Q: The target is a transglutaminase-like domain-containing protein from Clostridium.

Target sequence: MFKDYCDFNRECIINLVGNITQGEYGINKIQKIFLIAKNNIEYDMFCNLQYASETLVFARGDNLDKTLLLYTLLISEGFDCNLCYAVVKDNSKLISKSGKNIKWFYVTVNYFGKLIELDCSFDRSFMNAAKIRYISKGVDFKLENYIYENEKLFNVVKRYSINMEERNDEFYEFACTSY

Starting minibinder: DSYRYVLRRIMDAVERLIDRLSDEELELYKQLVKDFLKEYSDDYTEEDIDEEFEGLEKIKKKRR

The two are predicted to dock like this:
């Protein structure tokens, strides 16, 4: 289960988030947590599935690892959030090795009835090296707003919400074959 | 995973990040590592972590 990797009760998770977000609330707190998961954790598409605490201390993870970390940090601070994924076409060949459509995980936060979509996958260094730009304003960071070589990086095919409480018989297929 | 193997993996991560972290961020990360390893293994000692970070902080100063 994805739930098993979200170890939000670990002392290291609680202490870090508490120290980093001290005195912050609302949107500002969400943004600080988002930037930790995005820019303090290097994107590595070859990382294996690991606990959120391990993603944090090893400072490296793939799309799913980093998304699970973001979800864990937000839950530890009491935010109402969901784990989601989109089936996307990768127009760049940088992310999809097979050229087939891939699953791209992200988090949504329900903040007073407004859904905030957050994709924390690419750190700043990776985006610079890969020449991936993000174009949009606001509090969201949406997977469909990436630009690569003057085109959208991803075309979204379909979106799904994940029930964190269900056993997913295909769970390891999602985790191990995301390329 | 043994304590020494996990510690090595963590310190490899610190080495990758050390030039990008402020002194304040490095102290927060050091405390994160201590909190993680304390719960991970009875072989944990605070002295081990302090010594590892001290060595890397010297390298960071030379690069400045």
């Amino acid at each position: 289960m994805f739930k098993d990797y979200c170890d939000f009760n670990r002392e290291c998770i609680i202490n870090l988030v508490g120290n980093i977000t001290q005195g912050e609330y609302g949107i500002n707190k969400i943004q600080k947590i988002f930037l930790i998961a995005k820019n303090n954790i290097e994107y590595d598409m070859f990382c294996n599935l690991q606990y959120a605490s391990e993603t944090l201390v090893f400072a490296r993870g793939d799309n799913l690892d980093k998304t699970l970390l973001l979800y864990t940090l937000l839950i530890s601070e009491g935010f109402d959030c969901n784990l989601c994924y989109a089936v996307v076409k990768d127009n760049s060949k940088l992310i999809s090795k097979s050229g087939k459509n891939i699953k791209w995980f992200y988090v949504t936060v329900n903040y007073f009835g407004k859904l905030i979509e957050l994709d924390c996958s690419f750190d700043r260094s990776f985006m610079n090296a890969a020449k991936i730009r993000y174009i949009s304003k606001g509090v969201d960071f949406k997977l469909e707003n990436y630009i690569y070589e003057n085109e959208k990086l991803f075309n979204v095919v379909k979106r799904y919400s994940i029930n964190m409480e269900e056993r997913n018989d295909e769970f390891y297929e999602f985790a191990c074959t995301s390329y | 995973d043994s304590y020494r193997y996990v510690l090595r993996r963590i310190m490899d991560a610190v080495e990758r990040l050390i030039d990008r972290l402020s002194d304040e961020e490095l102290e927060l990360y050091k405390q994160l590592v201590k909190d993680f390893l304390k719960e991970y293994s009875d072989d944990y000692t605070e002295e081990d972590i302090d010594e590892e970070f001290e060595g890397l902080e010297k390298i960071k100063k030379k690069r400045r």

A: All structures and outcomes here come from computation, with nothing measured by experiment.

Q: Does the binder replacement Ile10Val leave binding unchanged?

A: No, predicted binding goes down. Ile10, in the first helix, rests against the target's Val57 and Phe58, and valine still reaches both. Being one carbon smaller, it may fill the space less well in this design, though the contacts show no difference. The starting design remains the parent, the best so far, on which the next round builds.

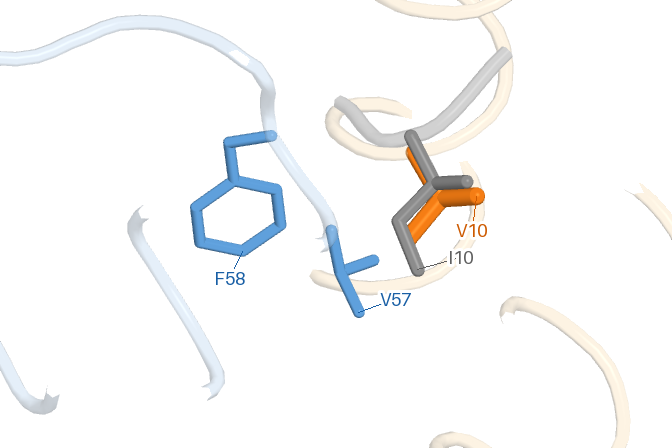
Ile10Val beside the target's Val57 and Phe58, with the old side chain gray, the new one orange and target residues blue. In every panel, a dashed line is a polar contact in that particular model; the discussion ignores those that don't recur across predictions.

Q: How would you characterise the impact of Glu39Met on the bound state?

A: The modelled bound state is strongly destabilised. Glu39, in the second helix, forms a salt bridge with the target's Arg10 and a hydrogen bond to the backbone of its Glu11, despite their shared charge. Methionine probably suits this polar spot poorly, but the variant has no reliable placement to inspect.

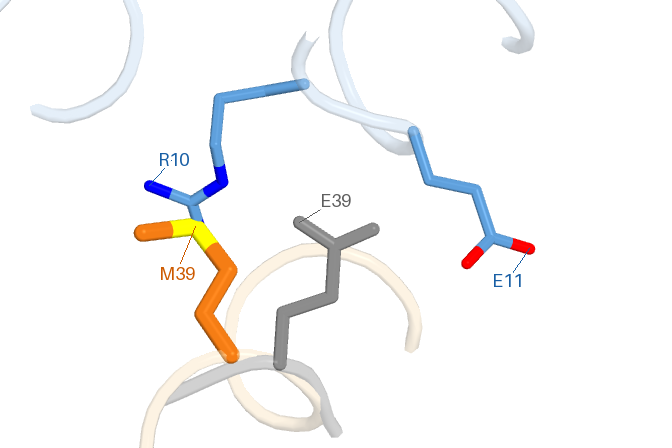
Glu39Met laid onto the parent's pose, with the target's Arg10 and Glu11.

Q: Is binding impaired by Arg9Tyr with Glu39Arg?

A: Yes, severely, in the prediction, and the binder's position is again uncertain. Arg9 lies against the target's Phe58 in the parent. Arginine at 39 would put a positive charge beside the target's Arg10, a plausible source of trouble, but the tyrosine could also contribute.

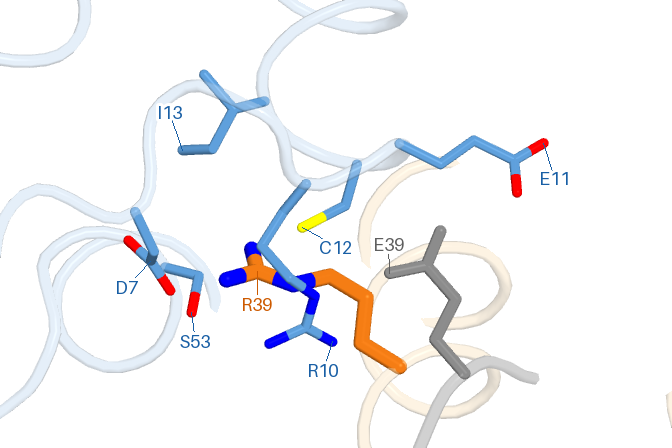
Glu39Arg laid onto the parent's pose, near target residues including Asp7, Arg10 and Glu11.

Q: Do Lys38His and Glu39Gln together leave binding unchanged?

A: Yes, predicted binding is about the same, so the parent stays. His38 trades lysine's salt bridge with the target's Glu11 for a hydrogen bond. Gln39 only grazes the target's Arg10, and the binder's Leu32 loses touch with the target's Val57. Neither salt bridge seems indispensable, perhaps because glutamine keeps glutamate's length and polarity while removing its repulsion with Glu11.

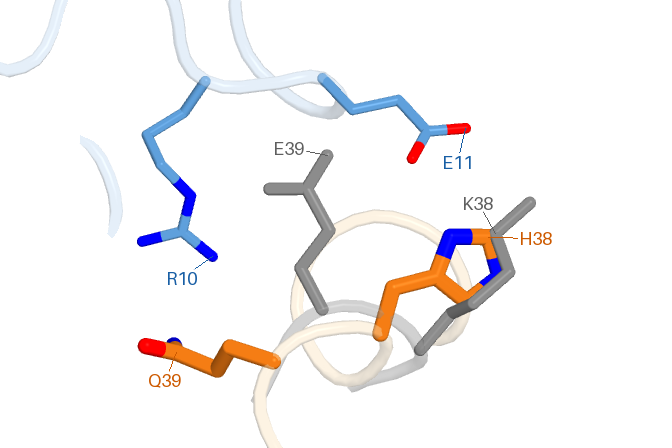
Lys38His and Glu39Gln with the target's Arg10 and Glu11.

Q: What do Tyr5Glu and Leu32Ala together do to the bound state?

A: They stabilise it in the model, and this becomes the parent. Position 5, in the first helix, has no lasting target contact either way. Leu32, in the second, touches the target's Cys12, Leu16, Leu56 and Val57, while alanine keeps only the first two.

Elsewhere, the binder's Leu17 now meets the target's Asn40 and its Leu28 meets the target's Ile20, while Phe36 and Glu39 lose hydrogen bonds involving backbone. A smaller side chain may let the helices settle differently, but neither replacement can be credited alone.

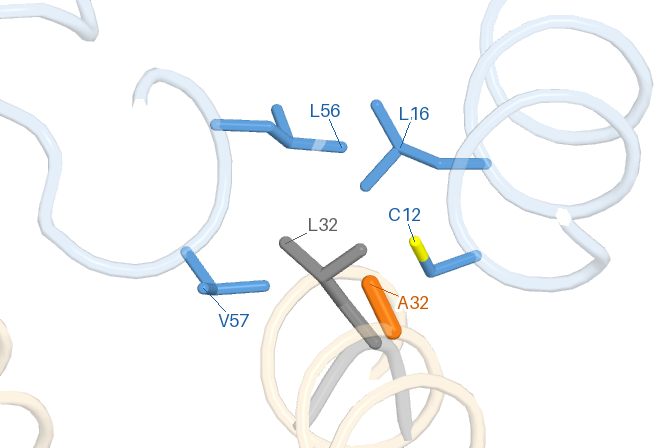
Leu32Ala with the target's Cys12, Leu16, Leu56 and Val57.

Q: Is binding impaired by Phe36Lys?

A: Yes, it is predicted to be much weaker. The second helix's Phe36 nestles among the target's Arg10, Cys12, Ser53, Glu54 and Val57. Lysine keeps Cys12, Ser53 and Val57 and hydrogen-bonds to Ser53, but brings a positive charge near Arg10. The new bond apparently cannot make up for that repulsion and the loss of a broad, flat ring.

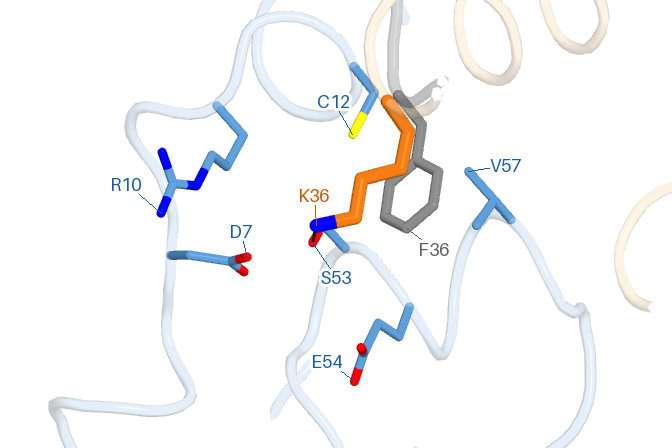
Phe36Lys among target residues including Arg10, Cys12, Ser53, Glu54 and Val57.

Q: Does Ile10Val, made in the parent carrying Glu5 and Ala32, leave binding unchanged?

A: No, predicted binding goes up, and Val10 is carried forward. Like isoleucine, it touches the target's Val57 and Phe58. The differences lie elsewhere: the binder's Tyr29 gains contact with the target's Leu16 and a hydrogen bond to the backbone of Leu56, and Glu39 is no longer close to the like-charged Glu11. The same replacement fared worse in the starting design, so its value seems to depend on how the rest of the binder sits.

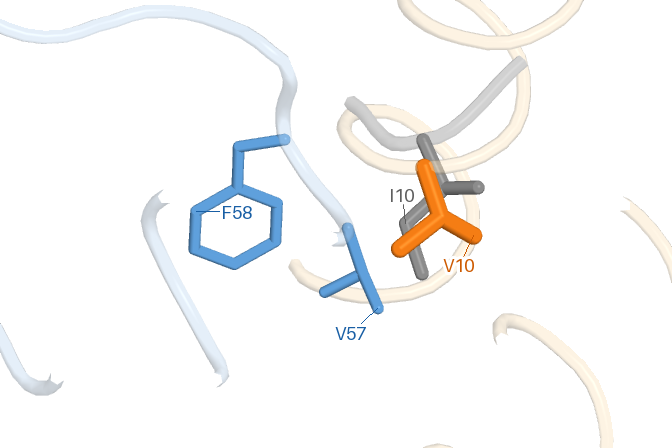
Ile10Val with the target's Val57 and Phe58.

Q: How would you characterise the impact of Asp35Ala with Glu39Asp?

A: The computed bound state is greatly destabilised. Ala35, in the second helix, still touches the target's Glu11 and Cys12 and sheds a repulsion with Glu11, but loses aspartate's hydrogen bond to Asn15. The shorter Asp39 keeps the salt bridge to the target's Arg10 without lying against it. Tyr29 also loses its recent gains and Phe36 its contact with Arg10, although the binder's Arg20 gains a hydrogen bond to the target's Ser125. Either replacement could be responsible.

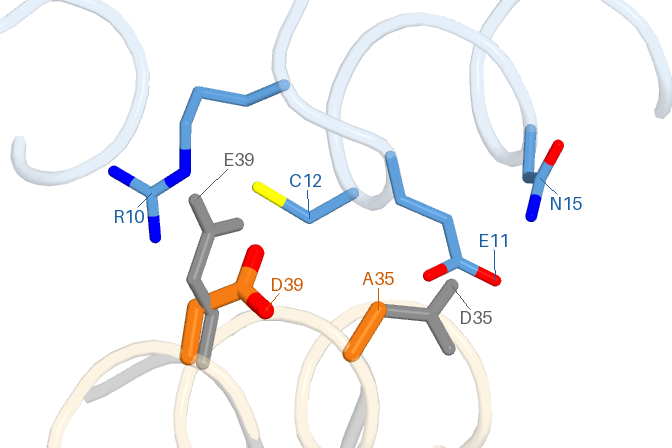
Asp35Ala and Glu39Asp with the target's Arg10, Glu11, Cys12 and Asn15.

Q: Is binding impaired by Gly55Pro?

A: Yes, the prediction is weaker binding. Position 55 is in the third helix, and neither residue has a steady target contact. Proline lacks the backbone hydrogen a helix needs, so it may disturb the fold. Val10 loses the target's Val57, and Tyr29 loses Leu16 and its bond to Leu56. Some contacts appear, including a salt bridge from Lys38 to the target's Glu11, but apparently do not compensate.

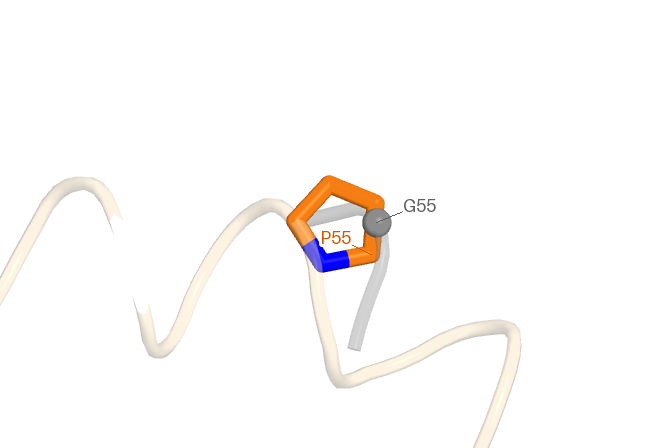
Gly55Pro, with no target residue near enough to draw.

Q: Does Glu24Lys leave binding unchanged?

A: No, predicted binding drops sharply. Neither side chain at this second-helix position keeps contact with the target, and the only interface change is an added hydrogen bond from the binder's Arg20 to the target's Ser125. The contacts do not explain this result.

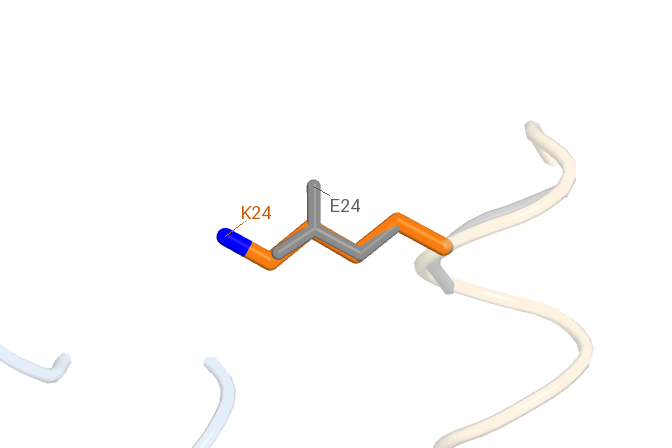
Glu24Lys, with no target residue close enough to show.

Q: How do Val6Lys and Phe36Tyr together affect the bound state?

A: They are predicted to destabilise it. Lys6, in the first helix, touches the target's Phe58 as valine does. Tyr36 keeps most of phenylalanine's neighbours but exchanges the target's Glu54 for Phe58. Despite a few new contacts elsewhere, Tyr29 and Ala32 both lose the target's Leu16, and Tyr29 loses its bond to Leu56. The added hydroxyl may shift the helix, or lysine may suit the hydrophobic patch poorly.

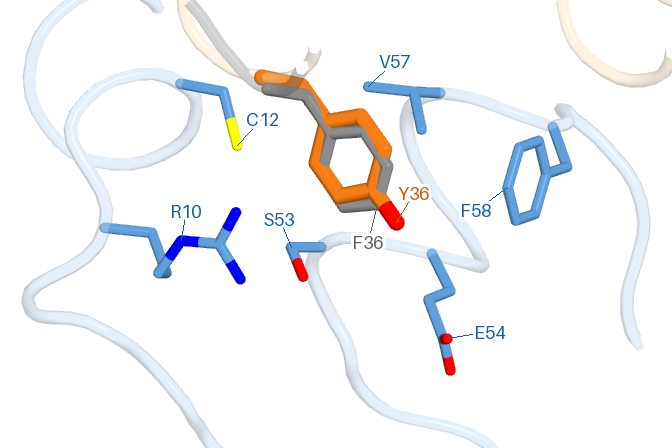
Phe36Tyr with the target's Arg10, Cys12, Ser53, Glu54, Val57 and Phe58.

Q: Is binding impaired by Leu21Gln with Glu39Asp?

A: Yes, heavily, according to the model. Position 21, in a loop, only brushes the target's Asn40 with either side chain. Asp39 again keeps the salt bridge but loses the snug contact with the target's Arg10. Some contacts form elsewhere, while Val10, Leu17 and Tyr29 lose the target's Val57, Asn40 and Leu16, respectively. Both variants with Asp39 fare badly, suggesting that length matters here, though it is never tried alone.

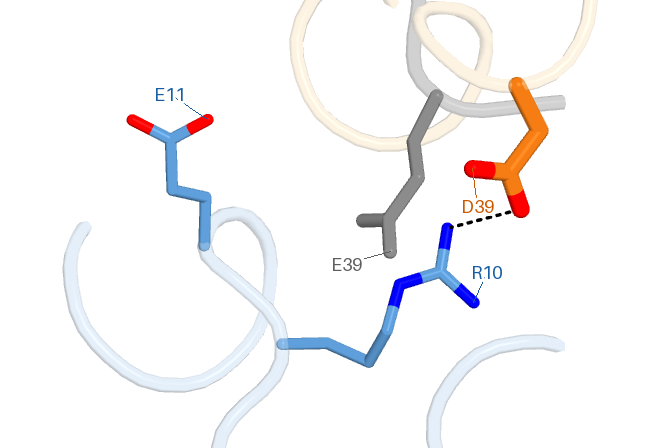
Glu39Asp with the target's Arg10 and Glu11.

Q: Do Arg16Asp and Val33Pro together leave binding unchanged?

A: No, predicted binding falls steeply, with no dependable pose. The first helix's Arg16 forms a salt bridge with the target's Glu42 and hydrogen bonds to the backbone of Phe58 and Ala59, despite the nearby Arg60. Aspartate is shorter and would likely repel Glu42. Val33 hardly reaches the target's Val57, but proline there could kink the second helix, so the cause is unresolved.

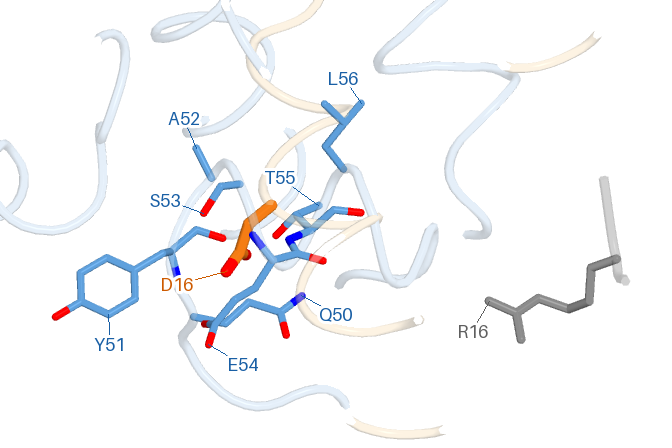
Arg16Asp laid onto the parent's pose, with target residues Gln50 through Leu56.

Q: How would you characterise the impact of Phe36Met?

A: The modelled bound state is greatly destabilised, and the binder cannot be placed with confidence. Methionine is hydrophobic, but its flexible chain probably cannot match the ring's fit among the target's Arg10, Cys12, Ser53, Glu54 and Val57. Together with the lysine result, this suggests that shape matters here.

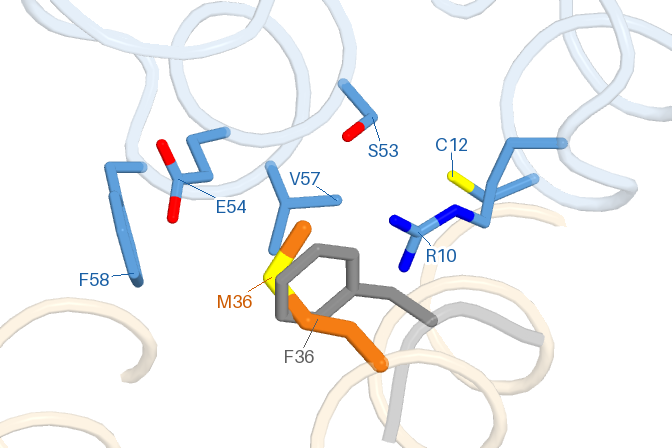
Phe36Met with the target's Arg10, Cys12, Ser53, Glu54, Val57 and Phe58.

Q: Is binding impaired by Arg16Ile with Tyr29Met?

A: Yes, predicted binding is far weaker, and no trustworthy pose emerges. Isoleucine cannot make Arg16's salt bridge or side-chain hydrogen bonds. Methionine lacks the ring and hydroxyl of Tyr29, which lies against the target's Leu16, Leu56 and Val57 and bonds to the Leu56 backbone. Either loss could account for the result.

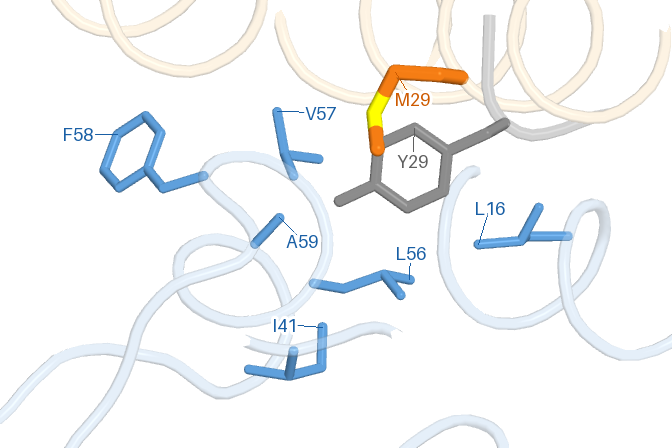
Tyr29Met with target residues including Leu16, Leu56, Val57 and Phe58.

Q: Which design comes out best overall?

A: The one carrying Tyr5Glu, Ile10Val and Leu32Ala. Its interface is modelled with confidence, and it is predicted to bind far better than the start.

Final sequence: DSYREVLRRVMDAVERLIDRLSDEELELYKQAVKDFLKEYSDDYTEEDIDEEFEGLEKIKKKRR

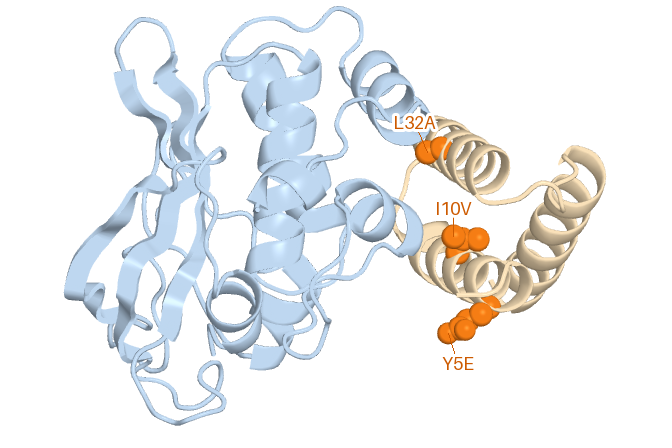
The whole final complex, with the target pale blue, the binder pale orange and side chains that differ from the start as orange spheres.

Q: What does this target want from a binder?

A: The predictions favor covering the target's Val57 and Phe58 with mostly small hydrophobic side chains. The binder's Val6, Val10 and Ala13, along with Arg9, surround Phe58, with valine preferred at 10 only once Glu5 and Ala32 are present. On the second helix, Leu28, Tyr29 and Ala32 cover the stretch around the target's Leu16. Phenylalanine at 36 has the clearest support, since both lone replacements fare much worse.

Around that core, the predictions favor Arg16 facing the target's Glu42 and Phe58 backbone, and Asp35 bonding to its Asn15, though the evidence for these, as for Tyr29, comes from paired replacements. Position 39 seems to need a polar side chain of glutamate's length beside the target's Arg10.

They disfavor positive charge or methionine at 36 and 39, aspartate at 39, and proline within helices. Positions away from the interface also need care, as Glu24Lys and Gly55Pro both weaken predicted binding.